Side-chain changes in an antibody Fv against a winged helix DNA-binding protein

The binder, an antibody Fv, covers a surface of helices and neighbouring loops and strands on a winged helix DNA-binding protein from Sphingobium phenoxybenzoativorans. All structures and outcomes here are computed predictions, and none comes from an assay.

Target sequence: MDSISREGGDGDRRSKIFTDGEGSNLALVARRLLKESDLRGAFFGPASFSDPAWHILLDLFVAAAERKRVSVSSLCVAARVPSSTALRWIKHLTDAGLIGRTADHEDRRRFFIHIEPQAFADMAAYLARISGGTSPVTQEMAAPRQG

Starting design: VH: EVQLVQSGPELKKPGASVKVSCKASGYDITNHMTNWVRQAPGQGLEWMGWIYPRAGVLTYADDFKGRFVFSLDTSVSTAYLQISSLKAEDTAVYYCERGNRFGNWGQGTLVTVSS VL: DIQVTQSPSSLSASVGDRVTITCITSTDKYYDLNWYQQKPGKVPKLLISGTYDRQPGVPSRFSGSGSGTDFTLTISSLQPEDVATYYCLQYFILLFTFGQGTKVEIK

Computed backbone of the complex, before any changes:
């Protein structure tokens, strides 16, 4: 039986209510992942580690957490691939229901891209899980040998 | 086809508890938010919050933090709303909903709290 | 913390009239706003998603528009079956807020 409850028996407070403070912390984790990806490309070549869908989702998560609008052109740059490739991934993610488009009410020929609520919640849960509080290396060294 | 079928009407006294069920079919409830919405007699719709099993998270609107508890049993594809320490002002129709974009609502459950 | 002010709270109009319902949000919106119709004794029904997108089966007399923080549902020619209460729904990230509702009646 797979159940989820607020009062869960193990007292889990990690069923999070997303506030500005928690969103800012997870945005820092997302930014770290983006920087890590750029660094990996610098050492080993960007062509070997291209992941435009992931970069798009991370960038949109950061933008949502920071209450910023993202134009299509800005998102193509964030994808870290040529614009035509980025546009194909933007369409793919839109068709999959992970991201959405909002017409600019001032100029309806222009669109902003946003992360959809479920995708935001999934990303927040993922980022929280990988950021499990403290550094795993430091924590492991401290825990096993009493010092 | 997507359906959400809710449990039947409840008549309760102040101080009691109630648990409303919402059985989902036609989709995997694990992969979707389930919203809860309240409508008191003659009043408007109030978003109460949501539960999302895959992400392992839930949220309550400010007015619904405390006596209102969302839960879910994926093995029977059913979401639950539990209300404890019932008050007369809890009298309302309670709806479950498959997230804001699908337009898939349960039929509603009337909970009446009276002496 | 999205706040939504819907107006009017009620209106009465003749068949064939143009009806306009407005929702004003407390913040510059970058996400979709939806419109719902609730007929007496029935569950709410999604009419328009994404500010502009009419759902399948919704008559063409229903349209949505938006400008800044102002959003509008228009019924171009009111029909007897349109007697209902109408709600907007605004979301931002993970939080959702309904407007107070507009009760539409035929006079």
């Amino acid at each position: 039986m797979d159940s989820i409850s607020r009062e869960g028996g193990d007292g889990d407070r990690r069923s999070k209510i997303f506030t500005d403070g928690e969103g800012s912390n997870l945005a820092l984790v997302a930014r770290r992942l983006l920087k890590e990806s750029d660094l990996r490309g610098a050492f080993f070549g960007p062509a070997s580690f291209s992941d435009p869908a992931w970069h798009i989702l991370l960038d949109l998560f950061v933008a949502a957490a920071e209450r910023k609008r993202v134009s299509v052109s800005s998102l193509c740059v964030a994808a870290r691939v040529p614009s035509s490739t980025a546009l194909r991934w933007i369409k793919h993610l839109t068709d999959a229901g992970l991201i959405g488009r909002t017409a600019d009410h001032e100029d309806r020929r222009r669109f902003f891209i946003h992360i959809e609520p479920q995708a935001f919640a999934d990303m927040a849960a993922y980022l929280a899980r990988i950021s499990g509080g403290t550094s795993p290396v430091t924590q492991e060294m401290a825990a096993p040998r009493q010092g | 086809e997507v359906q959400l079928v809710q449990s039947g009407p409840e008549l309760k006294k102040p101080g009691a508890s109630v648990k409303v069920s919402c059985k989902a079919s036609g989709y995997d409830i694990t992969n979707h938010m389930t919203n809860w919405v309240r409508q008191a007699p003659g009043q408007g719709l109030e978003w109460m919050g949501w539960i999302y099993p895959r992400a392992g998270v839930l949220t309550y609107a400010d007015d619904f933090k405390g006596r209102f508890v969302f839960s879910l049993d994926t093995s029977v594809s059913t979401a639950y709303l539990q209300i404890s320490s019932l008050k007369a002002e809890d009298t309302a129709v309670y709806y479950c909903e498959r997230g804001n974009r699908f337009g898939n609502w349960g039929q509603g459950t009337l909970v009446t709290v009276s002496s | 913390d999205i706040q939504v002010t819907q107006s009017p709270s009620s209106l009465s109009a003749s068949v064939g009239d143009r009806v306009t319902i407005t929702c004003i949000t407390s913040t510059d919106k970058y996400y979709d706003l939806n419109w719902y119709q609730q007929k007496p004794g029935k569950v709410p029904k999604l009419l328009i998603s994404g500010t502009y997108d009419r759902q399948p089966g919704v008559p063409s007399r229903f349209s949505g528009s938006g400008s800044g923080t102002d959003f509008t549902l228009t019924i171009s020619s009111l029909q007897p079956e349109d007697v209902a209460t109408y709600y907007c729904l605004q979301y931002f990230i993970l939080l959702f807020t309904f407007g107070q509702g507009t009760k539409v009646e035929i006079k």

Numbering is sequential along each chain. Binder residues are marked VH or VL, and unmarked residues belong to the target. Initially, VH meets the helix bearing Pro117, Gln118, Ala121 and Asp122, VL CDR-L3 rests against Ala64, Arg67 and Phe120, and both chains reach Phe18. Each variant is made from, and compared with, the best design so far.

The first variant combines VH V57M with VL F92Y and I93L. The original residues lie against Phe18, Arg67, and Ala64 with Phe120, respectively. The combination is expected to enhance affinity and is carried forward. VH Met57 spans Phe18 and Ala121, VL Tyr92 adds hydrogen bonds to Arg67 and the Ala64 backbone, and VL Leu93 keeps its predecessor's partners. In the shifted pose, VL Tyr31 also forms a backbone hydrogen bond with Thr102. Longer nonpolar reach and an added hydroxyl may both help, but their effects cannot be separated.

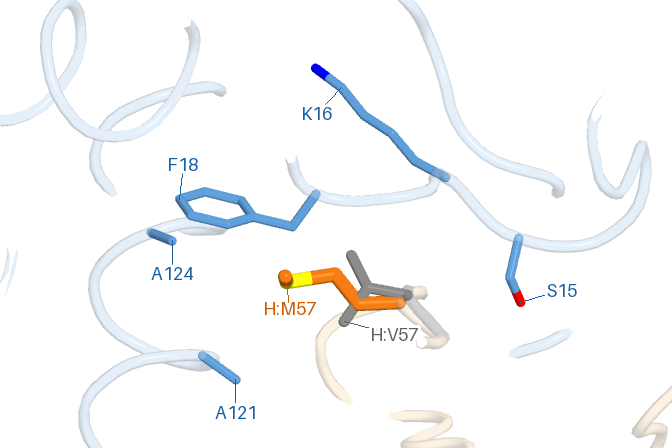
VH V57M near Phe18 and Ala121, with the earlier binder superimposed on the new pose, the old side chain gray, the new one orange and target residues blue. Throughout, dashed lines are the polar contacts of just the one model drawn; the description keeps to bonds found in a majority of the models.

VL Y31V and Y52L replace one tyrosine that makes the Thr102 backbone bond and another that contacts Ala103 and Arg108. The pair is predicted to be neutral and is not kept. The replacements only graze Thr102 and Ala103, and VL contacts with His114 and His105 disappear, suggesting that this edge contributes little at this stage.

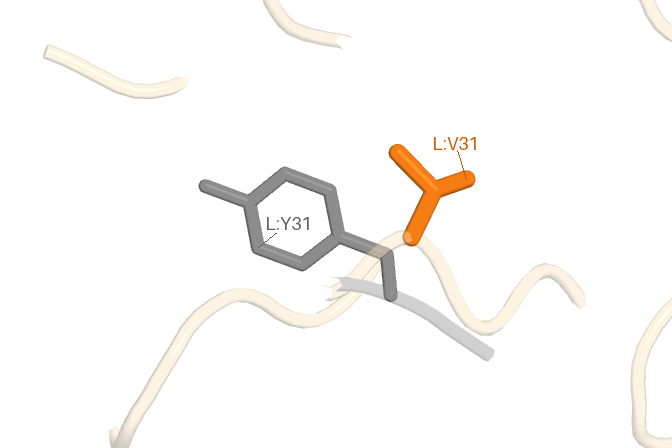
VL Y31V, with no target residue close enough to be drawn.

VH R54Y exchanges the CDR-H2 arginine that forms a salt bridge with Asp122. The variant is expected to be a much weaker binder and is dropped. No reliable pose emerges. Tyrosine cannot supply a positive charge, so the lost ion pair is the likely cause.

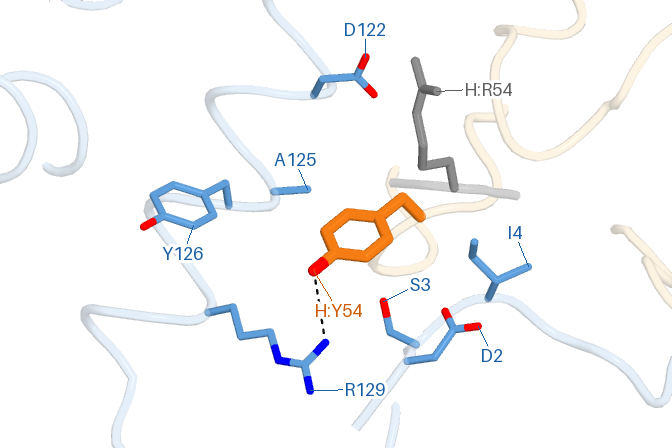
VH R54Y near Asp122, Ala125, Tyr126 and Arg129.

VH Y52E is next paired with R54Y. Besides the salt bridge, this alters a tyrosine that lies across Gln118, Ala121 and Asp122 and hydrogen-bonds to the last. The variant is far inferior by the score, and its placement is uncertain. Glutamate could repel Asp122, but R54Y alone already carries a large predicted loss, so the cost of Y52E is unknown.

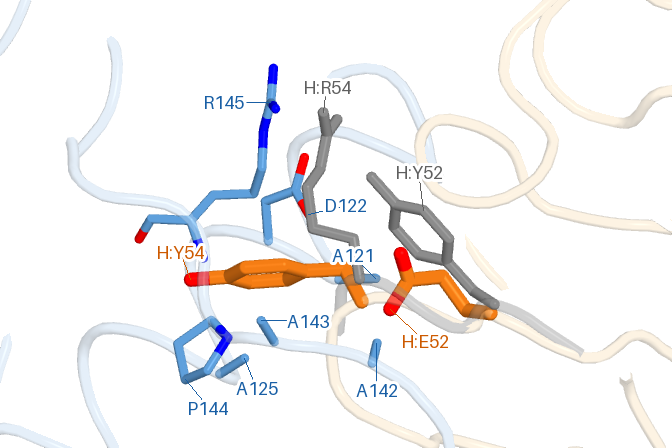
VH Y52E and R54Y near Ala121, Asp122 and Ala125, with the variant superimposed on the earlier pose.

VH P53A and VL L95F alter loop residues that have no persistent contact with the target. Together they are predicted to be beneficial, and both are retained. The pose moves, yet neither new residue engages the target, so contacts do not explain the gain. An indirect effect on loop shape is possible.

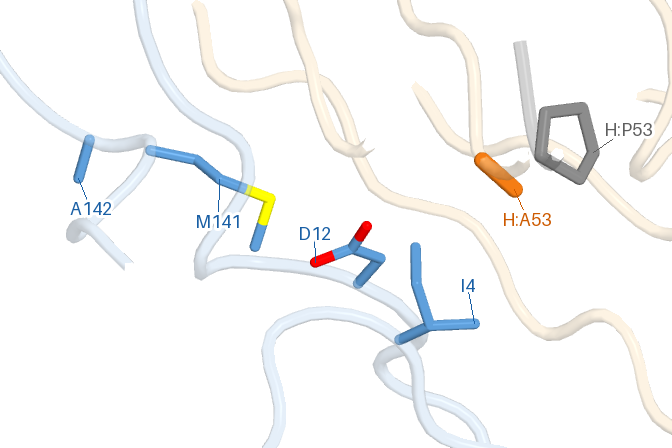
VH P53A with Ile4, Asp12, Met141 and Ala142.

Another variant joins VH G99K with VL D32E and Y92W. VH Gly99 just reaches Gln118, VL Asp32 sits near the like-charged Glu116, and VL Tyr92 now only brushes Arg67. The set is expected to reduce affinity and is discarded. VL Trp92 and Glu32 settle against Arg67 and His114, respectively, and VH Tyr52 gains a hydrogen bond to Gln118, but VH Lys99 finds no firm partner. The acid remains near Glu116, and the added bulk may fit poorly, though no single change can be blamed.

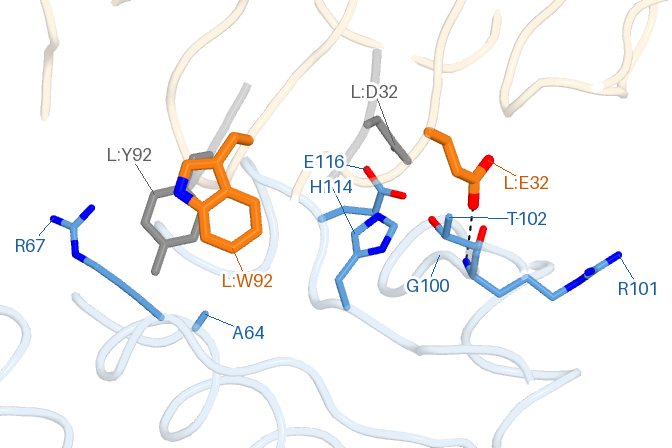
VL D32E and Y92W near Arg67, His114 and Glu116.

VL K29N changes a CDR-L1 lysine without a steady target partner. It is predicted to be neutral and is not adopted. The asparagine also stays clear of the target, while VL Tyr30 meets Arg69 and takes over the Thr102 backbone bond from VL Tyr31. The loop appears to trade comparable contacts.

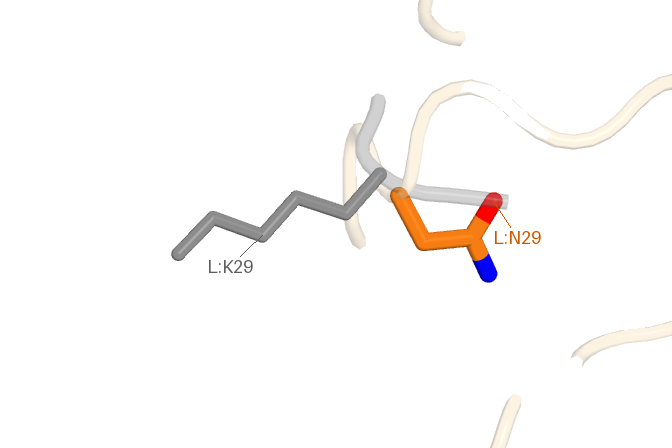
VL K29N, with the earlier binder superimposed on the new pose and no target residue close enough to be drawn.

VH Y52F and L58Y are combined with VL F96P. VH Tyr52 hydrogen-bonds to Asp122, VH Leu58 contacts Ser15 and Ile17 and pairs its backbone with Lys16, and VL Phe96 rests on Pro117. The combination is expected to hurt greatly and is rejected. The complex cannot be modelled with confidence. Removing the hydroxyl, enlarging the leucine and putting proline into CDR-L3 could each contribute.

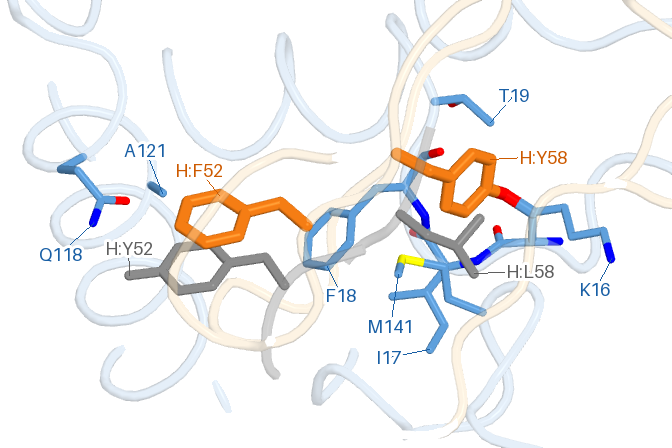
VH Y52F and L58Y near Lys16, Ile17, Phe18, Gln118 and Ala121.

VL Y92L replaces the tyrosine that lightly touches Arg67. Predicted affinity is essentially unchanged, and the tyrosine stays. Leucine makes similarly marginal contact, implying that neither the ring nor the hydroxyl is essential in this design.

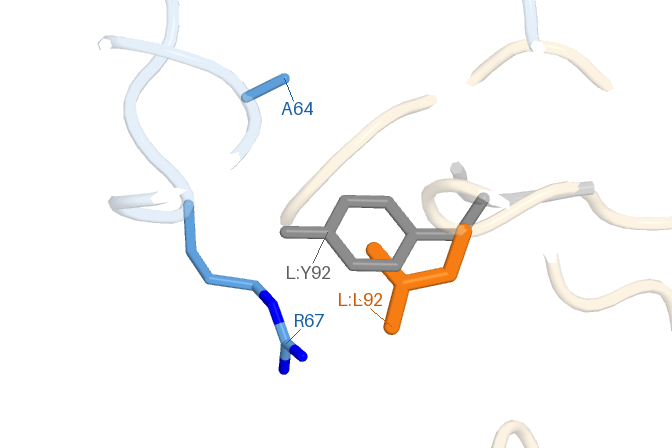
VL Y92L beside Ala64 and Arg67.

VH Y52F returns alongside VL Y91P and L94Y. VH Tyr52 bonds to Asp122, VL Tyr91 bonds to Glu116 and lies on Pro117, and VL Leu94 sits among Phe18, Pro117 and Phe120. The variant is predicted to be strongly deleterious and is set aside. VH Phe52 keeps its packing without the hydrogen bond, VL Pro91 disengages, and VL Tyr94 leaves Pro117 while bonding to Asp20. VH Met57 slides from Ala121 to Ala124 and Ala125. The new contacts apparently cannot offset two lost side-chain hydrogen bonds and the uncovering of Pro117.

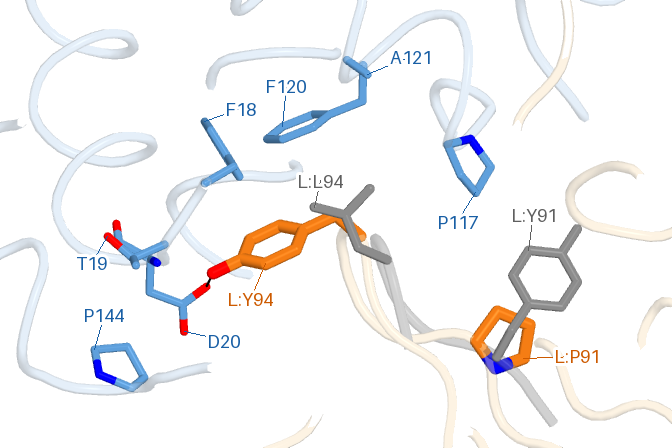
VL Y91P and L94Y near Phe18, Asp20, Pro117 and Phe120.

VL D32S changes the CDR-L1 aspartate close to Glu116. The variant is expected to be a stronger binder and becomes the best design so far. Serine makes only faint contact with Arg101, Thr102 and His114, but in the adjusted pose VL Tyr52 packs against Arg101 and Thr102, and VL Tyr92 regains its hydrogen bond to Arg67. Removing the charge repulsion probably lets VL sit more favorably, which fits the lack of gain in the glutamate-containing variant.

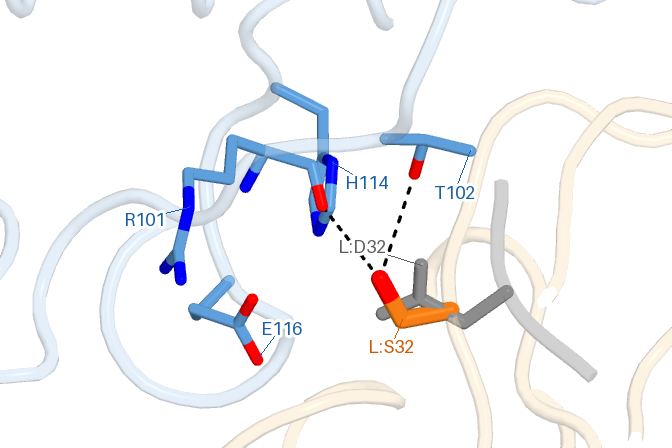
VL D32S near Arg101, Thr102, His114 and Glu116.

VL F96M substitutes the phenylalanine resting on Pro117. The variant is about equal by the score and is not kept. Methionine covers the same proline, suggesting that a flexible nonpolar side chain can stand in for the ring.

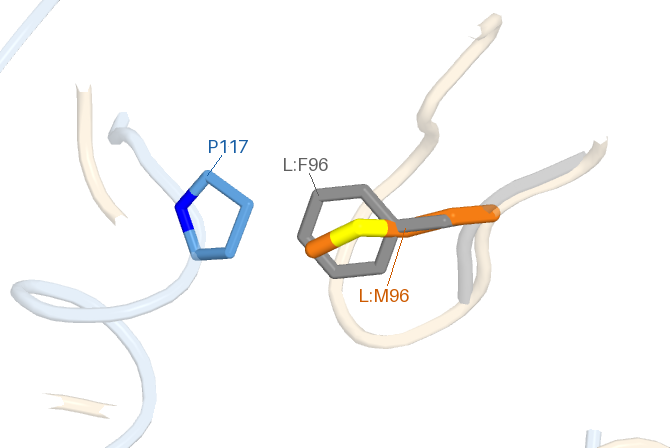
VL F96M beside Pro117, with the earlier binder superimposed on the new pose.

VH R101N and VL D53R alter two salt bridges, to Glu116 and to the target's own Arg101, respectively. The pair is predicted to be neutral and is not adopted. VH Asn101 scarcely reaches Glu116, VL Arg53 grazes Thr94, and VL Tyr52 loses contact with target Arg101. These bridges seem more dispensable than the one to Asp122, perhaps because water competes for the charges, although the two changes could also offset each other.

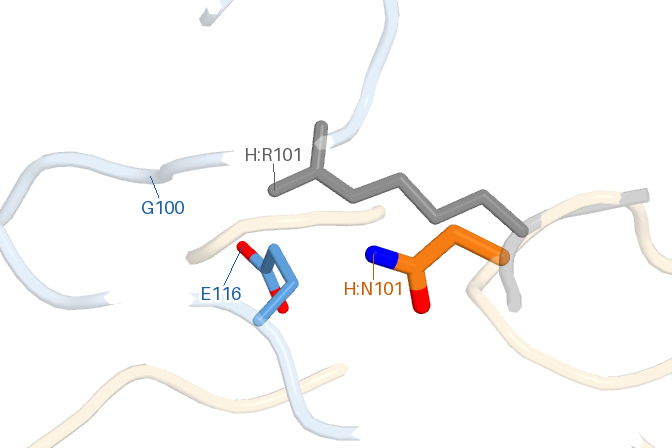
VH R101N near Gly100 and Glu116.

VH L58Y and R101N are then tested with VL Y52R. VH Leu58 holds the stretch from Ser15 to Ile17, and VH Arg101 pairs with Glu116. VL Tyr52 contacts target Arg101, Thr102 and Phe111 and bonds to the Ala103 backbone. The variant is inferior by the score and is dropped. VH Tyr58 instead meets Ala143 and Pro144, VH Asn101 has no steady partner, and VL Arg52 only skims Ala103 and Arg108. Since R101N was tolerated in another combination, the lost loop and strand contacts are the likelier causes.

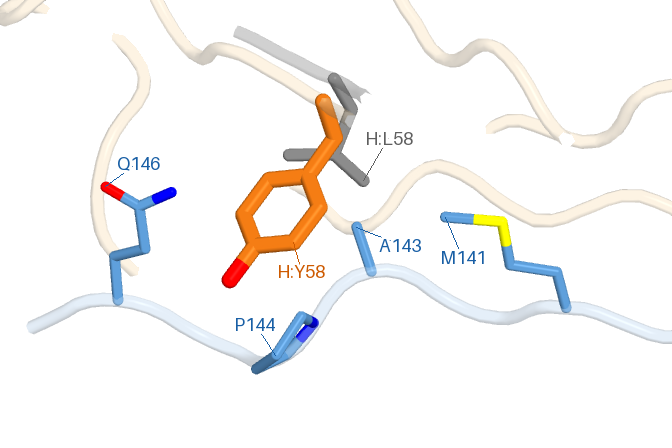
VH L58Y near Ala143 and Pro144, with the earlier binder superimposed on the new pose.

VH L58P and VL Y31M replace the leucine paired with the Lys16 backbone and the tyrosine now lying on His114. The changes are expected to reduce affinity and are discarded. VH Pro58 leaves the target, and VH Gly56, Met57 and Ala55 lose contacts with Lys16, Phe18 and Ala121, respectively. VL Met31 forms a backbone bond with Thr102, and VL Tyr30 reaches Lys68. Proline lacks a backbone NH and restricts loop shape, which plausibly disrupts CDR-H2, although its effect is not isolated.

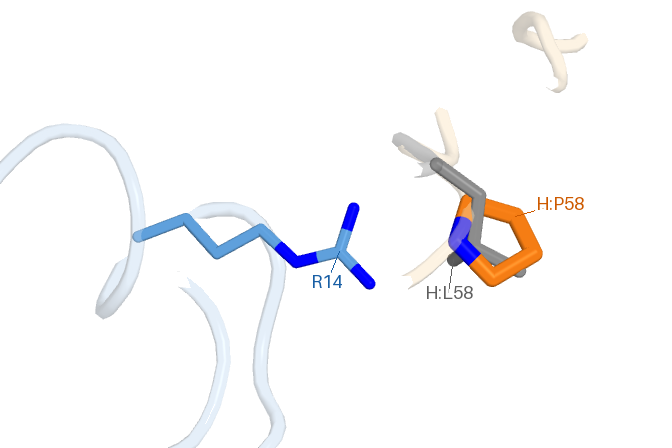
VH L58P near Arg14, with the earlier binder superimposed on the new pose.

VH A55N changes the CDR-H2 alanine that sits against Ala121. It is predicted to be strongly deleterious and is rejected. Asparagine hydrogen-bonds to Asp122 and the Ala121 backbone and touches Ala125, but the pose shifts and both VL Tyr52 and VL Asp53 lose target Arg101. A larger polar group probably fits poorly against this small nonpolar patch, and its new bonds may not repay the cost of shedding water.

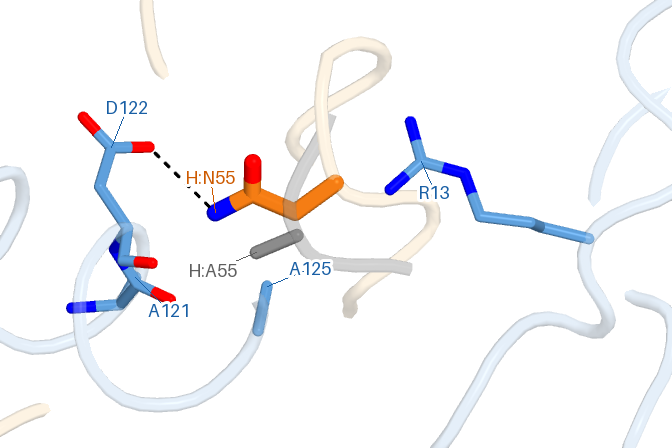
VH A55N near Ala121, Asp122 and Ala125.

VH R101A is combined with VL S32T and Y92D. VH Arg101 pairs with Glu116, VL Ser32 lightly touches the strands around Thr102 and His114, and VL Tyr92 packs against and bonds to Arg67. The set is expected to hurt and is not kept. VL Asp92 forms a salt bridge with Arg67, VL Thr32 remains in faint contact, and VH Ala101 disengages. VL Tyr31 moves from His114 to Arg69, and VL Tyr52 loses target Arg101 and its Ala103 hydrogen bond. The new ion pair apparently fails to compensate, but the responsible change is unclear.

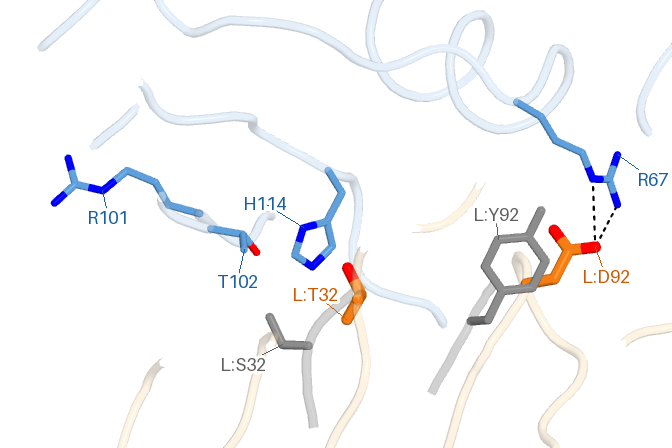
VL S32T and Y92D near Arg67, Arg101, Thr102 and His114.

The best design overall carries VH P53A and V57M with VL D32S, F92Y, I93L and L95F. It is far superior to the starting design by the score, and its interface is predicted with confidence.

Final design: VH: EVQLVQSGPELKKPGASVKVSCKASGYDITNHMTNWVRQAPGQGLEWMGWIYARAGMLTYADDFKGRFVFSLDTSVSTAYLQISSLKAEDTAVYYCERGNRFGNWGQGTLVTVSS VL: DIQVTQSPSSLSASVGDRVTITCITSTDKYYSLNWYQQKPGKVPKLLISGTYDRQPGVPSRFSGSGSGTDFTLTISSLQPEDVATYYCLQYYLLFFTFGQGTKVEIK

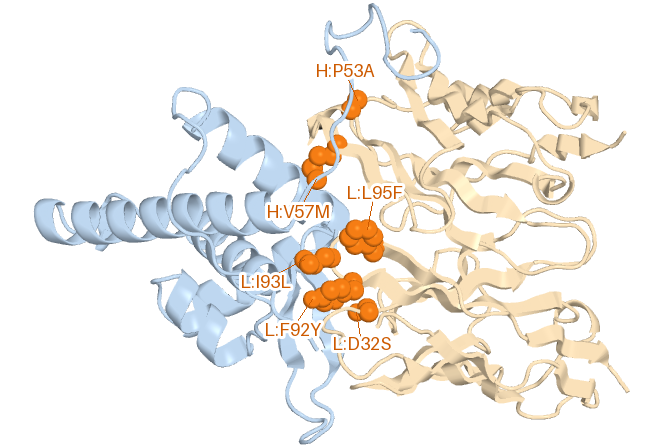
The whole final complex, with the target pale blue, the binder pale orange and side chains that differ from the start as orange spheres.

The predictions favor a binder anchored on the helix around Ala121 and Asp122, with a positive charge at VH Arg54 and a small nonpolar side chain at VH Ala55. They also support keeping VH Tyr52 and Leu58, although these are changed only in combinations. The modelled core uses nonpolar side chains at VH Met57 and VL Leu93, Leu94 and Phe96 to cover Phe18, Ala64, Pro117, Phe120 and Ala121, with VL Tyr91 spanning Glu116 and Pro117. Near Glu116, the predictions favor a small uncharged residue, VL Ser32, accompanied by VL Tyr52 lying on the strands. VL positions 29, 92 and 96 each tolerate at least one substitution.

The predictions disfavor an acid beside Glu116, a larger polar group against Ala121 and loss of the charge facing Asp122. Less certainly, they argue against proline in the contacting positions of CDR-H2 and CDR-L3, and against new polar bonds gained at the expense of existing packing.